Designing an antibody Fv against a DUF167 family protein

Target, a DUF167 family protein from unclassified Devosia: MPTSFEPTLPWRIDAAGLTLLVRVLPNAGRTALDEIMVLGDGRAALKLRVAAIPDKNKANDAVIAVLAQAMGISRSALRITSGATARLKTLHIAGDGPVLAARLAAALPASRDKTSH

Starting Fv, with VH and VL each numbered sequentially: VH: EVQLLESGGGLVQPGGSLRLSCAASGFTFSSFTMNWVRQAPGKGLEWVSSISSYNGRTYYADSVKGRFTISRDNSKNTLYLQMNSLRAEDTAVYYCAGYDEAYDKDVWGQGTTVTVSS VL: DIQMTQSPSSLSASVGDRVTITCRSSQRISDSLNWYQQKPGKAPKLLIFVASNLQSGVPSRFRGSGSETDFTLTISGLQPEDSATYYCQQRYRFTTTFGGGTKVEIK

Co-folded model of the target and the binder:
Amino acid sequence: MPTSFEPTLPWRIDAAGLTLLVRVLPNAGRTALDEIMVLGDGRAALKLRVAAIPDKNKANDAVIAVLAQAMGISRSALRITSGATARLKTLHIAGDGPVLAARLAAALPASRDKTSH
Amino acid sequence: EVQLLESGGGLVQPGGSLRLSCAASGFTFSSFTMNWVRQAPGKGLEWVSSISSYNGRTYYADSVKGRFTISRDNSKNTLYLQMNSLRAEDTAVYYCAGYDEAYDKDVWGQGTTVTVSS
Amino acid sequence: DIQMTQSPSSLSASVGDRVTITCRSSQRISDSLNWYQQKPGKAPKLLIFVASNLQSGVPSRFRGSGSETDFTLTISGLQPEDSATYYCQQRYRFTTTFGGGTKVEIK
Repeated sequence: MPTSFEPTLPWRIDAAGLTLLVRVLPNAGRTALDEIMVLGDGRAALKLRVAAIPDKNKANDAVIAVLAQAMGISRSALRITSGATARLKTLHIAGDGPVLAARLAAALPASRDKTSH
Repeated sequence: EVQLLESGGGLVQPGGSLRLSCAASGFTFSSFTMNWVRQAPGKGLEWVSSISSYNGRTYYADSVKGRFTISRDNSKNTLYLQMNSLRAEDTAVYYCAGYDEAYDKDVWGQGTTVTVSS
Repeated sequence: DIQMTQSPSSLSASVGDRVTITCRSSQRISDSLNWYQQKPGKAPKLLIFVASNLQSGVPSRFRGSGSETDFTLTISGLQPEDSATYYCQQRYRFTTTFGGGTKVEIK
């Protein structure tokens, strides 16, 4: 059973694919992947800026669409498994976990410099 | 109604110990990361400690690390702070505070006063 | 721990004024910053989360902005009920530290 080596990653690889934690934030401009953030409870989440109106179904569709596009995978591979009405959502992405993790990592904006003082 | 109610404050001499309790009602206590936040007389807010709703991990301000222990009992909807080796600078109102990361909602108690004095 | 430096420590302004409170972090925290309002004798109340997102029920005259190290809370059209002390709080790391506070008084 695959496990994350880094406690600050927002995803975990499993036998069926990838579990991903996202934090959905309103954005006046456009829907996009943003940086990985650490929550006050110690979890890591991928920030997603969403321009959609506060209709929950449209917001969830936008989340799935932007991730699928960024990773180059079918929308049907993604499901929201918890937090459908919350700003913090868990998704499962079906497929080859290590491959999915690599695609997601490549799709992120340049990460913050870990040595920033 | 949503409530957090602190208790266990009082007057204690330096080097002494106190245990604070915080009783929660009216919300799903287990979904909230719980915190102790203190405020010395006439001063600002100082974060003291947190215990994660996700994995139960605990975090402490440098000023209390090794002396204070946060814990929670979800079956009793209660948060605790064990304070050992108390110092005069620990004198403050201690707030119990919860934060739900999923909904960005906060809840605060009214505070309990701890006075550390010889 | 990440240190949060808040300024000014106090200000006095008239009803209708625009007031600006700043918060600076000792390191980059992206936009992981909350603003709280505390009135005398009461517990703090969340106003703004993740730098710029208004909490439900908070008047639109409150606006948060900034990212990384420099953050601003702006009150446009100050009202008598806005007399309070305001705190920023970083939530970027699990040690969620507060700024020193800004006391806002109405002339």

Nothing here is measured in the laboratory: every structure and every effect on binding is a model's prediction.

Variant 1. Do VH T33N, VH S53R and VL V50I make the starting design a better, worse or equivalent binder? Result: a better predicted binder, and the new reference. VH N33 and R53, in CDR-H1 and CDR-H2, both pack on target D41, which their predecessors only graze, although VH R53 also sits near the like-charged target R43. In CDR-L2, VL I50 keeps the contact with target L25. Fuller packing around the target's D41 loop may help, but the pose shifts and no single mutation can take the credit.

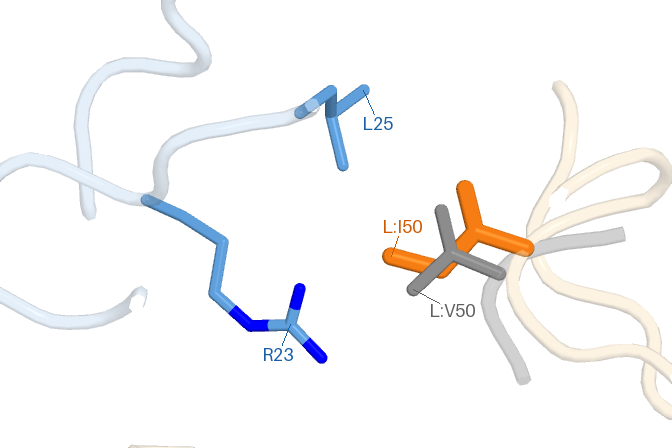
VL V50I beside target R23 and L25, with the old side chain gray, the new one orange and target residues blue. Here and below, any dashes link polar atoms that lie close in one sampled model; only those that persist from model to model count as bonds in the text.

Variant 2. Do VH E101Y, VL F49W and VL N53W leave binding better or worse than the reference? Result: worse, by prediction, so the reference stays. In CDR-H3, VH Y101 keeps the hydrogen bond to the target G40 backbone but loses the backbone bond to target R23. VL W49 still rests on target R87, and VL W53 adds packing on target P26 and N27. VH R53, however, no longer packs on target D41. The added aromatic bulk apparently does not repay these losses.

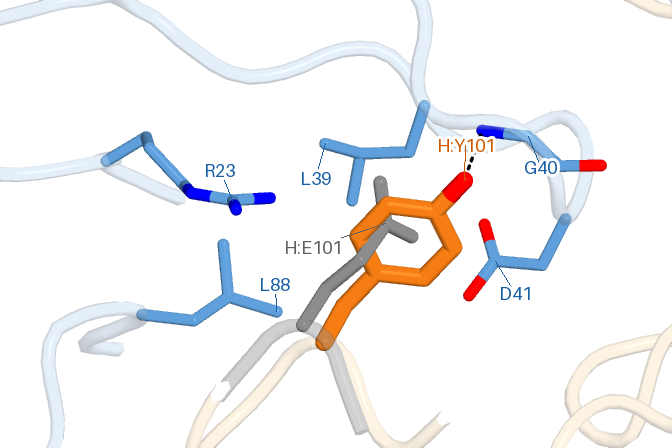
VH E101Y with target R23, L39, G40, D41 and L88.

Variant 3. Should VH N55L with VL F49K and I50F be considered a gain-of-binding variant? Result: no, it loses much of its predicted binding and is dropped. The model cannot place it reliably. In the reference, VH N55 only brushes target D41, while the framework residue VL F49 packs on target R87 and VL I50 on target L25. Lysine beside arginine could repel, and phenylalanine could crowd the leucine, but both are inferences.

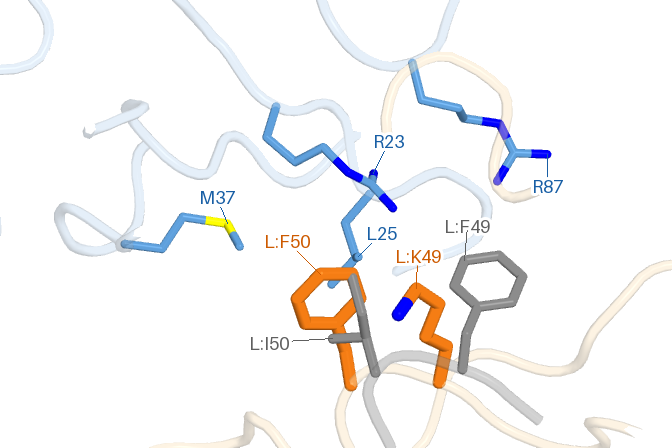
VL I50F and F49K with target R23, L25, M37 and R87.

Variant 4. Would a variant with VH D104H, VL F49Y and VL F94S bind less well than the reference? Result: yes, far less well in the model, with no dependable pose, and the reference stands. VH D104 in CDR-H3 forms salt bridges with target R23 and R87, which histidine cannot reproduce. That is a plausible cause, though the variant also alters the ring against target R87 and removes the CDR-L3 ring that packs on target F5 and V38.

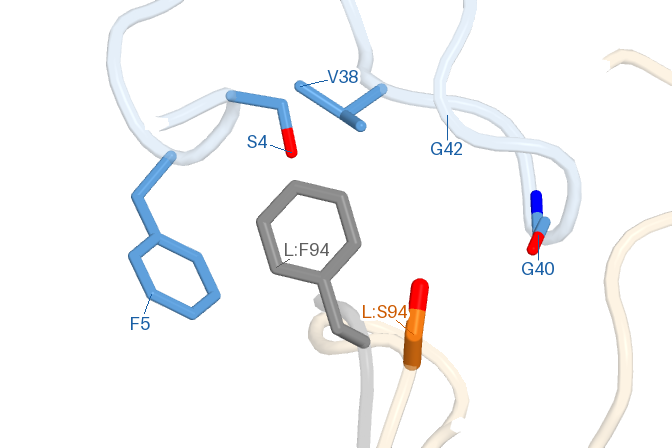
VL F94S, laid onto the earlier design's pose, with target S4, F5, V38, G40 and G42.

Variant 5. How would you characterise the binding outcome of VH N55D and VL F94H? Result: improved predicted binding, and both mutations join the reference. VH D55, like the asparagine, hardly reaches target D41. VL H94 gives up the packing on target F5 and V38 and just skims target G40, so that hydrophobic contact is dispensable here. Meanwhile VH E101 gains packing on target G40 and a hydrogen bond to the target D41 backbone, suggesting an indirect benefit.

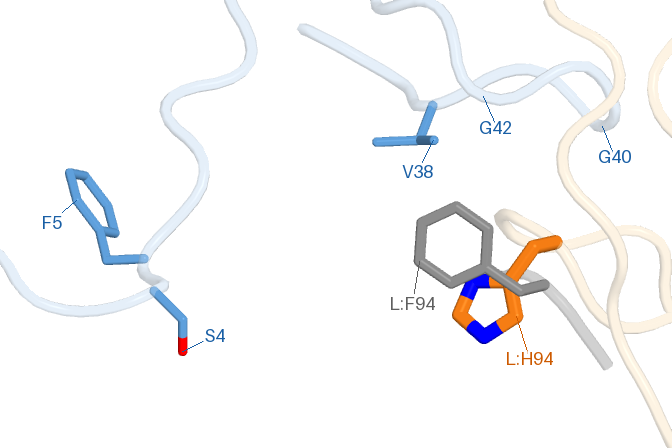
VL F94H with target S4, F5, V38, G40 and G42.

Variant 6. Do VH Y103D and VL N53Y give a better, worse or equivalent binder? Result: a worse predicted binder, and neither is kept. In CDR-H3, VH D103 retains the backbone bond to target R87 but loses the tyrosine's hydrogen bond to target T85 and packing on target A86. VH E101 also loses its two new contacts. These losses seem to outweigh both the new hold of VL Y53 on target P26 and a salt bridge from VH R53 to target D41.

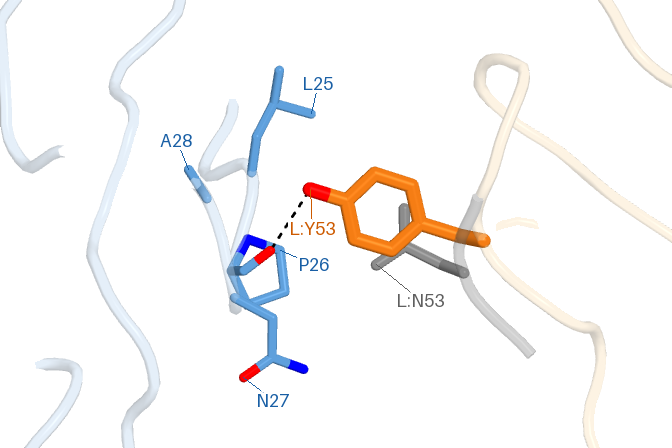
VL N53Y with target L25, P26, N27 and A28.

Variant 7. Is binding better or worse with VH D104T and VL N53M? Result: predicted to be far worse, with no reliable pose, so the reference is unchanged. VL N53 has only glancing contact with target P26 and N27, whereas threonine at VH 104 removes the charge that pairs with target R23 and R87. As in variant 4, losing this aspartate is the likelier cause, though it is not tested alone.

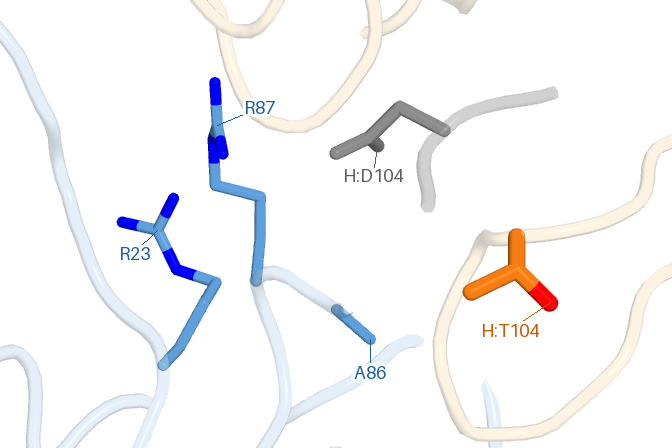
VH D104T with target R23, A86 and R87.

Variant 8. Do VL S30R and R93Y count as a gain of binding? Result: no, predicted binding falls sharply and both are discarded. The model finds no convincing placement. In the reference, VL S30 in CDR-L1 hydrogen-bonds to target E35 and K47, and VL R93 in CDR-L3 packs on target V38. A long, positive arginine may fit poorly beside the target lysine, but the tyrosine could also be responsible.

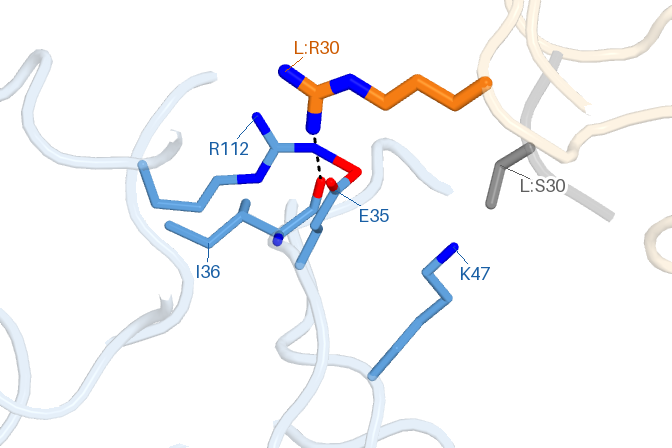
VL S30R with target E35, I36, K47 and R112.

Variant 9. Would VH R53S with VH E101D bind less well than the reference? Result: yes, a large loss is predicted, and the reference holds. Returning VH 53 to serine gives up its packing on target D41. VH D101 gains a salt bridge to target R23 but loses the packing on target G40 and the bond to the target D41 backbone. Being one carbon shorter than glutamate, it probably cannot engage the loop as fully.

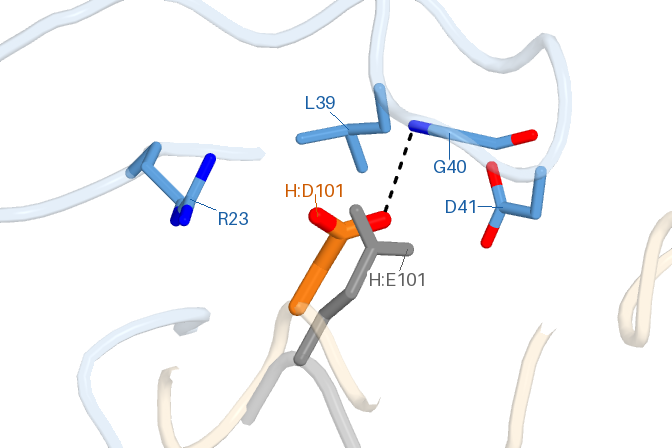
VH E101D with target R23, L39, G40 and D41.

Variant 10. What is the binding outcome of VH E101D paired with VL S32D? Result: severely impaired predicted binding, so neither is adopted. VL S32 in CDR-L1 scarcely meets target M37, while VL D32 forms a salt bridge with target K47. VH D101 again bridges to target R23, but the pose shifts, and it loses the packing on target L39 and G40 and the bond to the target D41 backbone. Two new salt bridges apparently cannot replace that fit.

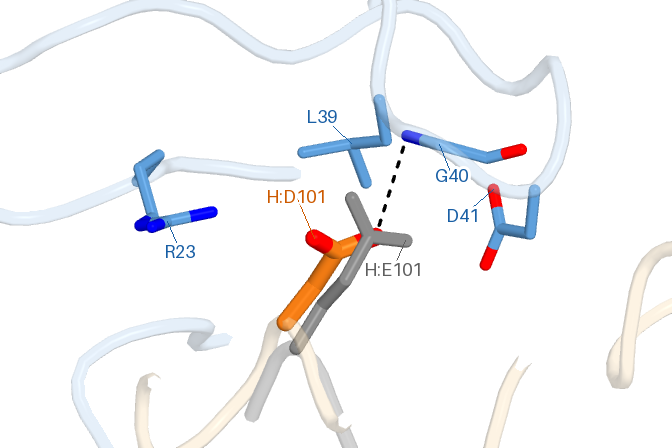
VH E101D with target R23, L39, G40 and D41.

Variant 11. Do VH R53M and Y103E make a better, worse or equivalent binder? Result: a much worse predicted binder, which is set aside. VH M53 still packs on target D41 and removes the like-charge pairing with target R43. VH E103, however, loses the bonds to target T85 and R87 and only grazes target A86. VH E101 gains a salt bridge to target R23 while loosening its hold on target G40 and D41. Together with variant 6, this suggests an acid is a poor substitute for the tyrosine.

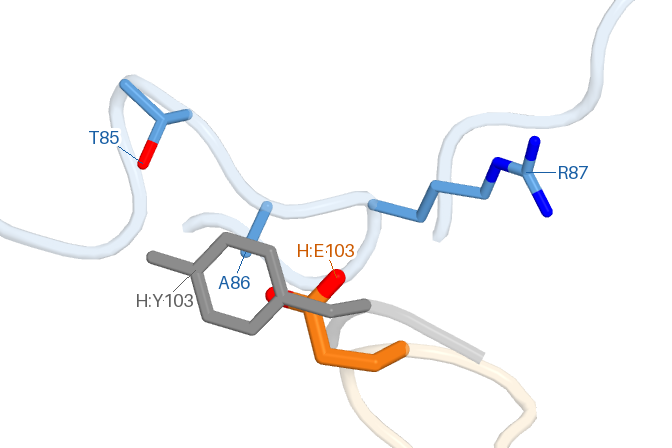
VH Y103E with target T85, A86 and R87.

Variant 12. Do VH Y99W and VL T95P leave binding better or worse? Result: better, according to the model, and this becomes the reference. Neither position, in CDR-H3 and CDR-L3 respectively, touches the target steadily before or after, so direct contacts do not explain the gain. Elsewhere, VL R28 gains a salt bridge with target E35, and VL H94 a hydrogen bond to the target G40 backbone. The mutations may help by shaping the binder's loops.

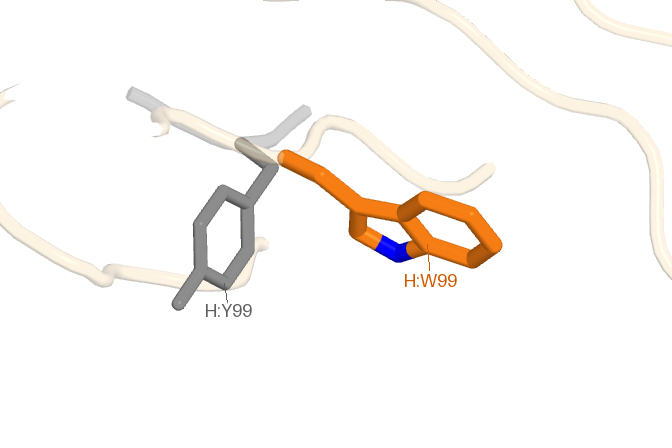
VH Y99W, with no target residue close enough to be drawn.

Variant 13. Should VH S52R with VL Y92F be considered a gain-of-binding variant? Result: no, the predicted loss is large and the reference remains. No trustworthy pose emerges. VH S52 in CDR-H2 packs on target D41 and hydrogen-bonds to its backbone, while VL Y92 in CDR-L3 only brushes target E35 and V38. Arginine may be too big for the serine's place, even beside an acidic residue.

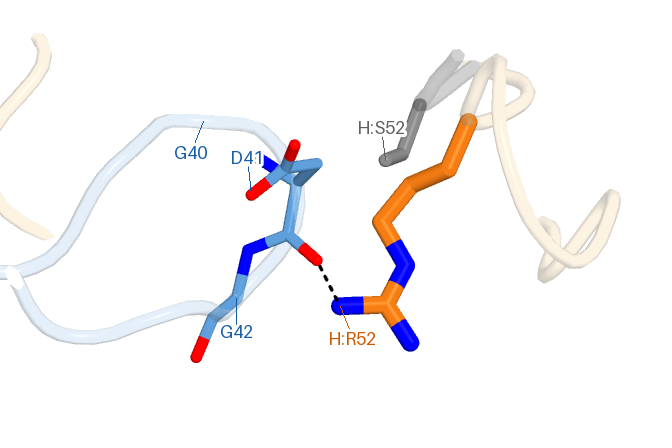
VH S52R with target G40, D41 and G42.

Variant 14. Would VH N33Q with VL R28Y and R93H bind less well than the reference? Result: yes, it is expected to bind far less well, and is not kept. VH Q33 bonds to the backbone of target G40 and D41, but VH E101 and VL H94 each lose a hydrogen bond to that loop, perhaps through competition. In CDR-L1, VL Y28 trades the salt bridge with target E35 for a hydrogen bond and packing on target E35 and K114. VL 93 makes no steady contact as either residue.

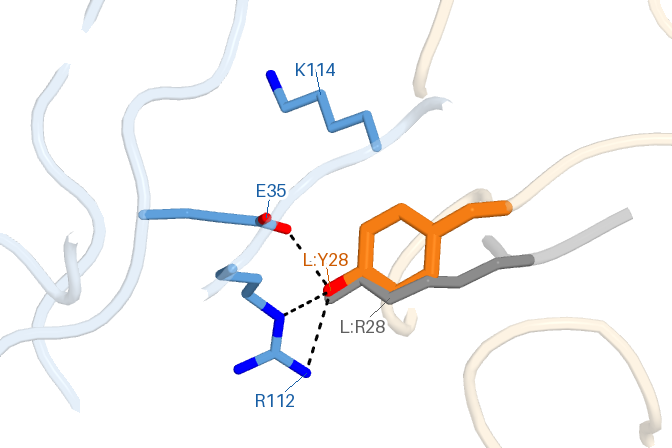
VL R28Y with target E35, R112 and K114.

The best design is variant 12, which carries VH T33N, S53R, N55D and Y99W with VL V50I, F94H and T95P. Its modelled interface is confident, and it is predicted to bind far better than the start.

Final sequence: VH: EVQLLESGGGLVQPGGSLRLSCAASGFTFSSFNMNWVRQAPGKGLEWVSSISRYDGRTYYADSVKGRFTISRDNSKNTLYLQMNSLRAEDTAVYYCAGWDEAYDKDVWGQGTTVTVSS VL: DIQMTQSPSSLSASVGDRVTITCRSSQRISDSLNWYQQKPGKAPKLLIFIASNLQSGVPSRFRGSGSETDFTLTISGLQPEDSATYYCQQRYRHPTTFGGGTKVEIK

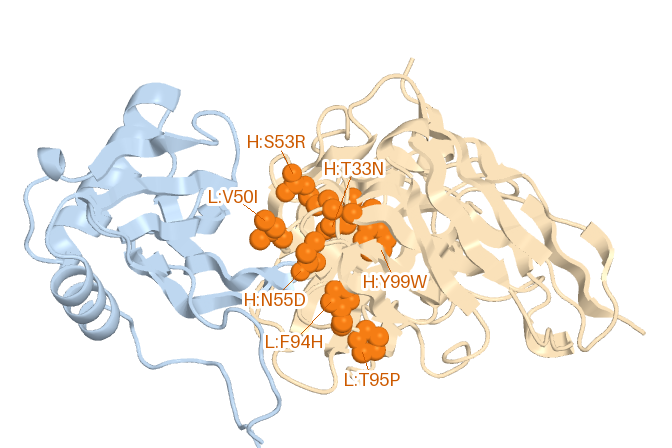
The final complex, with the target pale blue, the binder pale orange and side chains that differ from the start as orange spheres.

What does this target want? The mutations come in groups, so preferences at single positions are inferred. The predictions favor a close fit around the target's G40–D41 loop: glutamate at VH 101, a small serine at VH 52 and histidine at VL 94 bond to its backbone, while VH N33 and R53 pack on target D41. They also favor aspartate at VH 104 for target R23 and R87, and tyrosine at VH 103 along target T85 to R87, beside the backbone pairing of VH A102.

On VL, the favored design sets hydrophobic F49 and I50 against target R87 and L25. It matches VL R28 to target E35, a small polar VL S30 to target K47, and VL D31 to target R49. Tryptophan at VH 99 and proline at VL 95 are favored as a pair without steady contact.

The predictions argue against removing the charge at VH 104, shortening VH 101, placing an acid at VH 103, or putting arginine at VH 52 or VL 30. No variant with a larger residue at VL 53 improves on its reference, and extra salt bridges do not appear to compensate for a looser hold on the target's G40–D41 loop.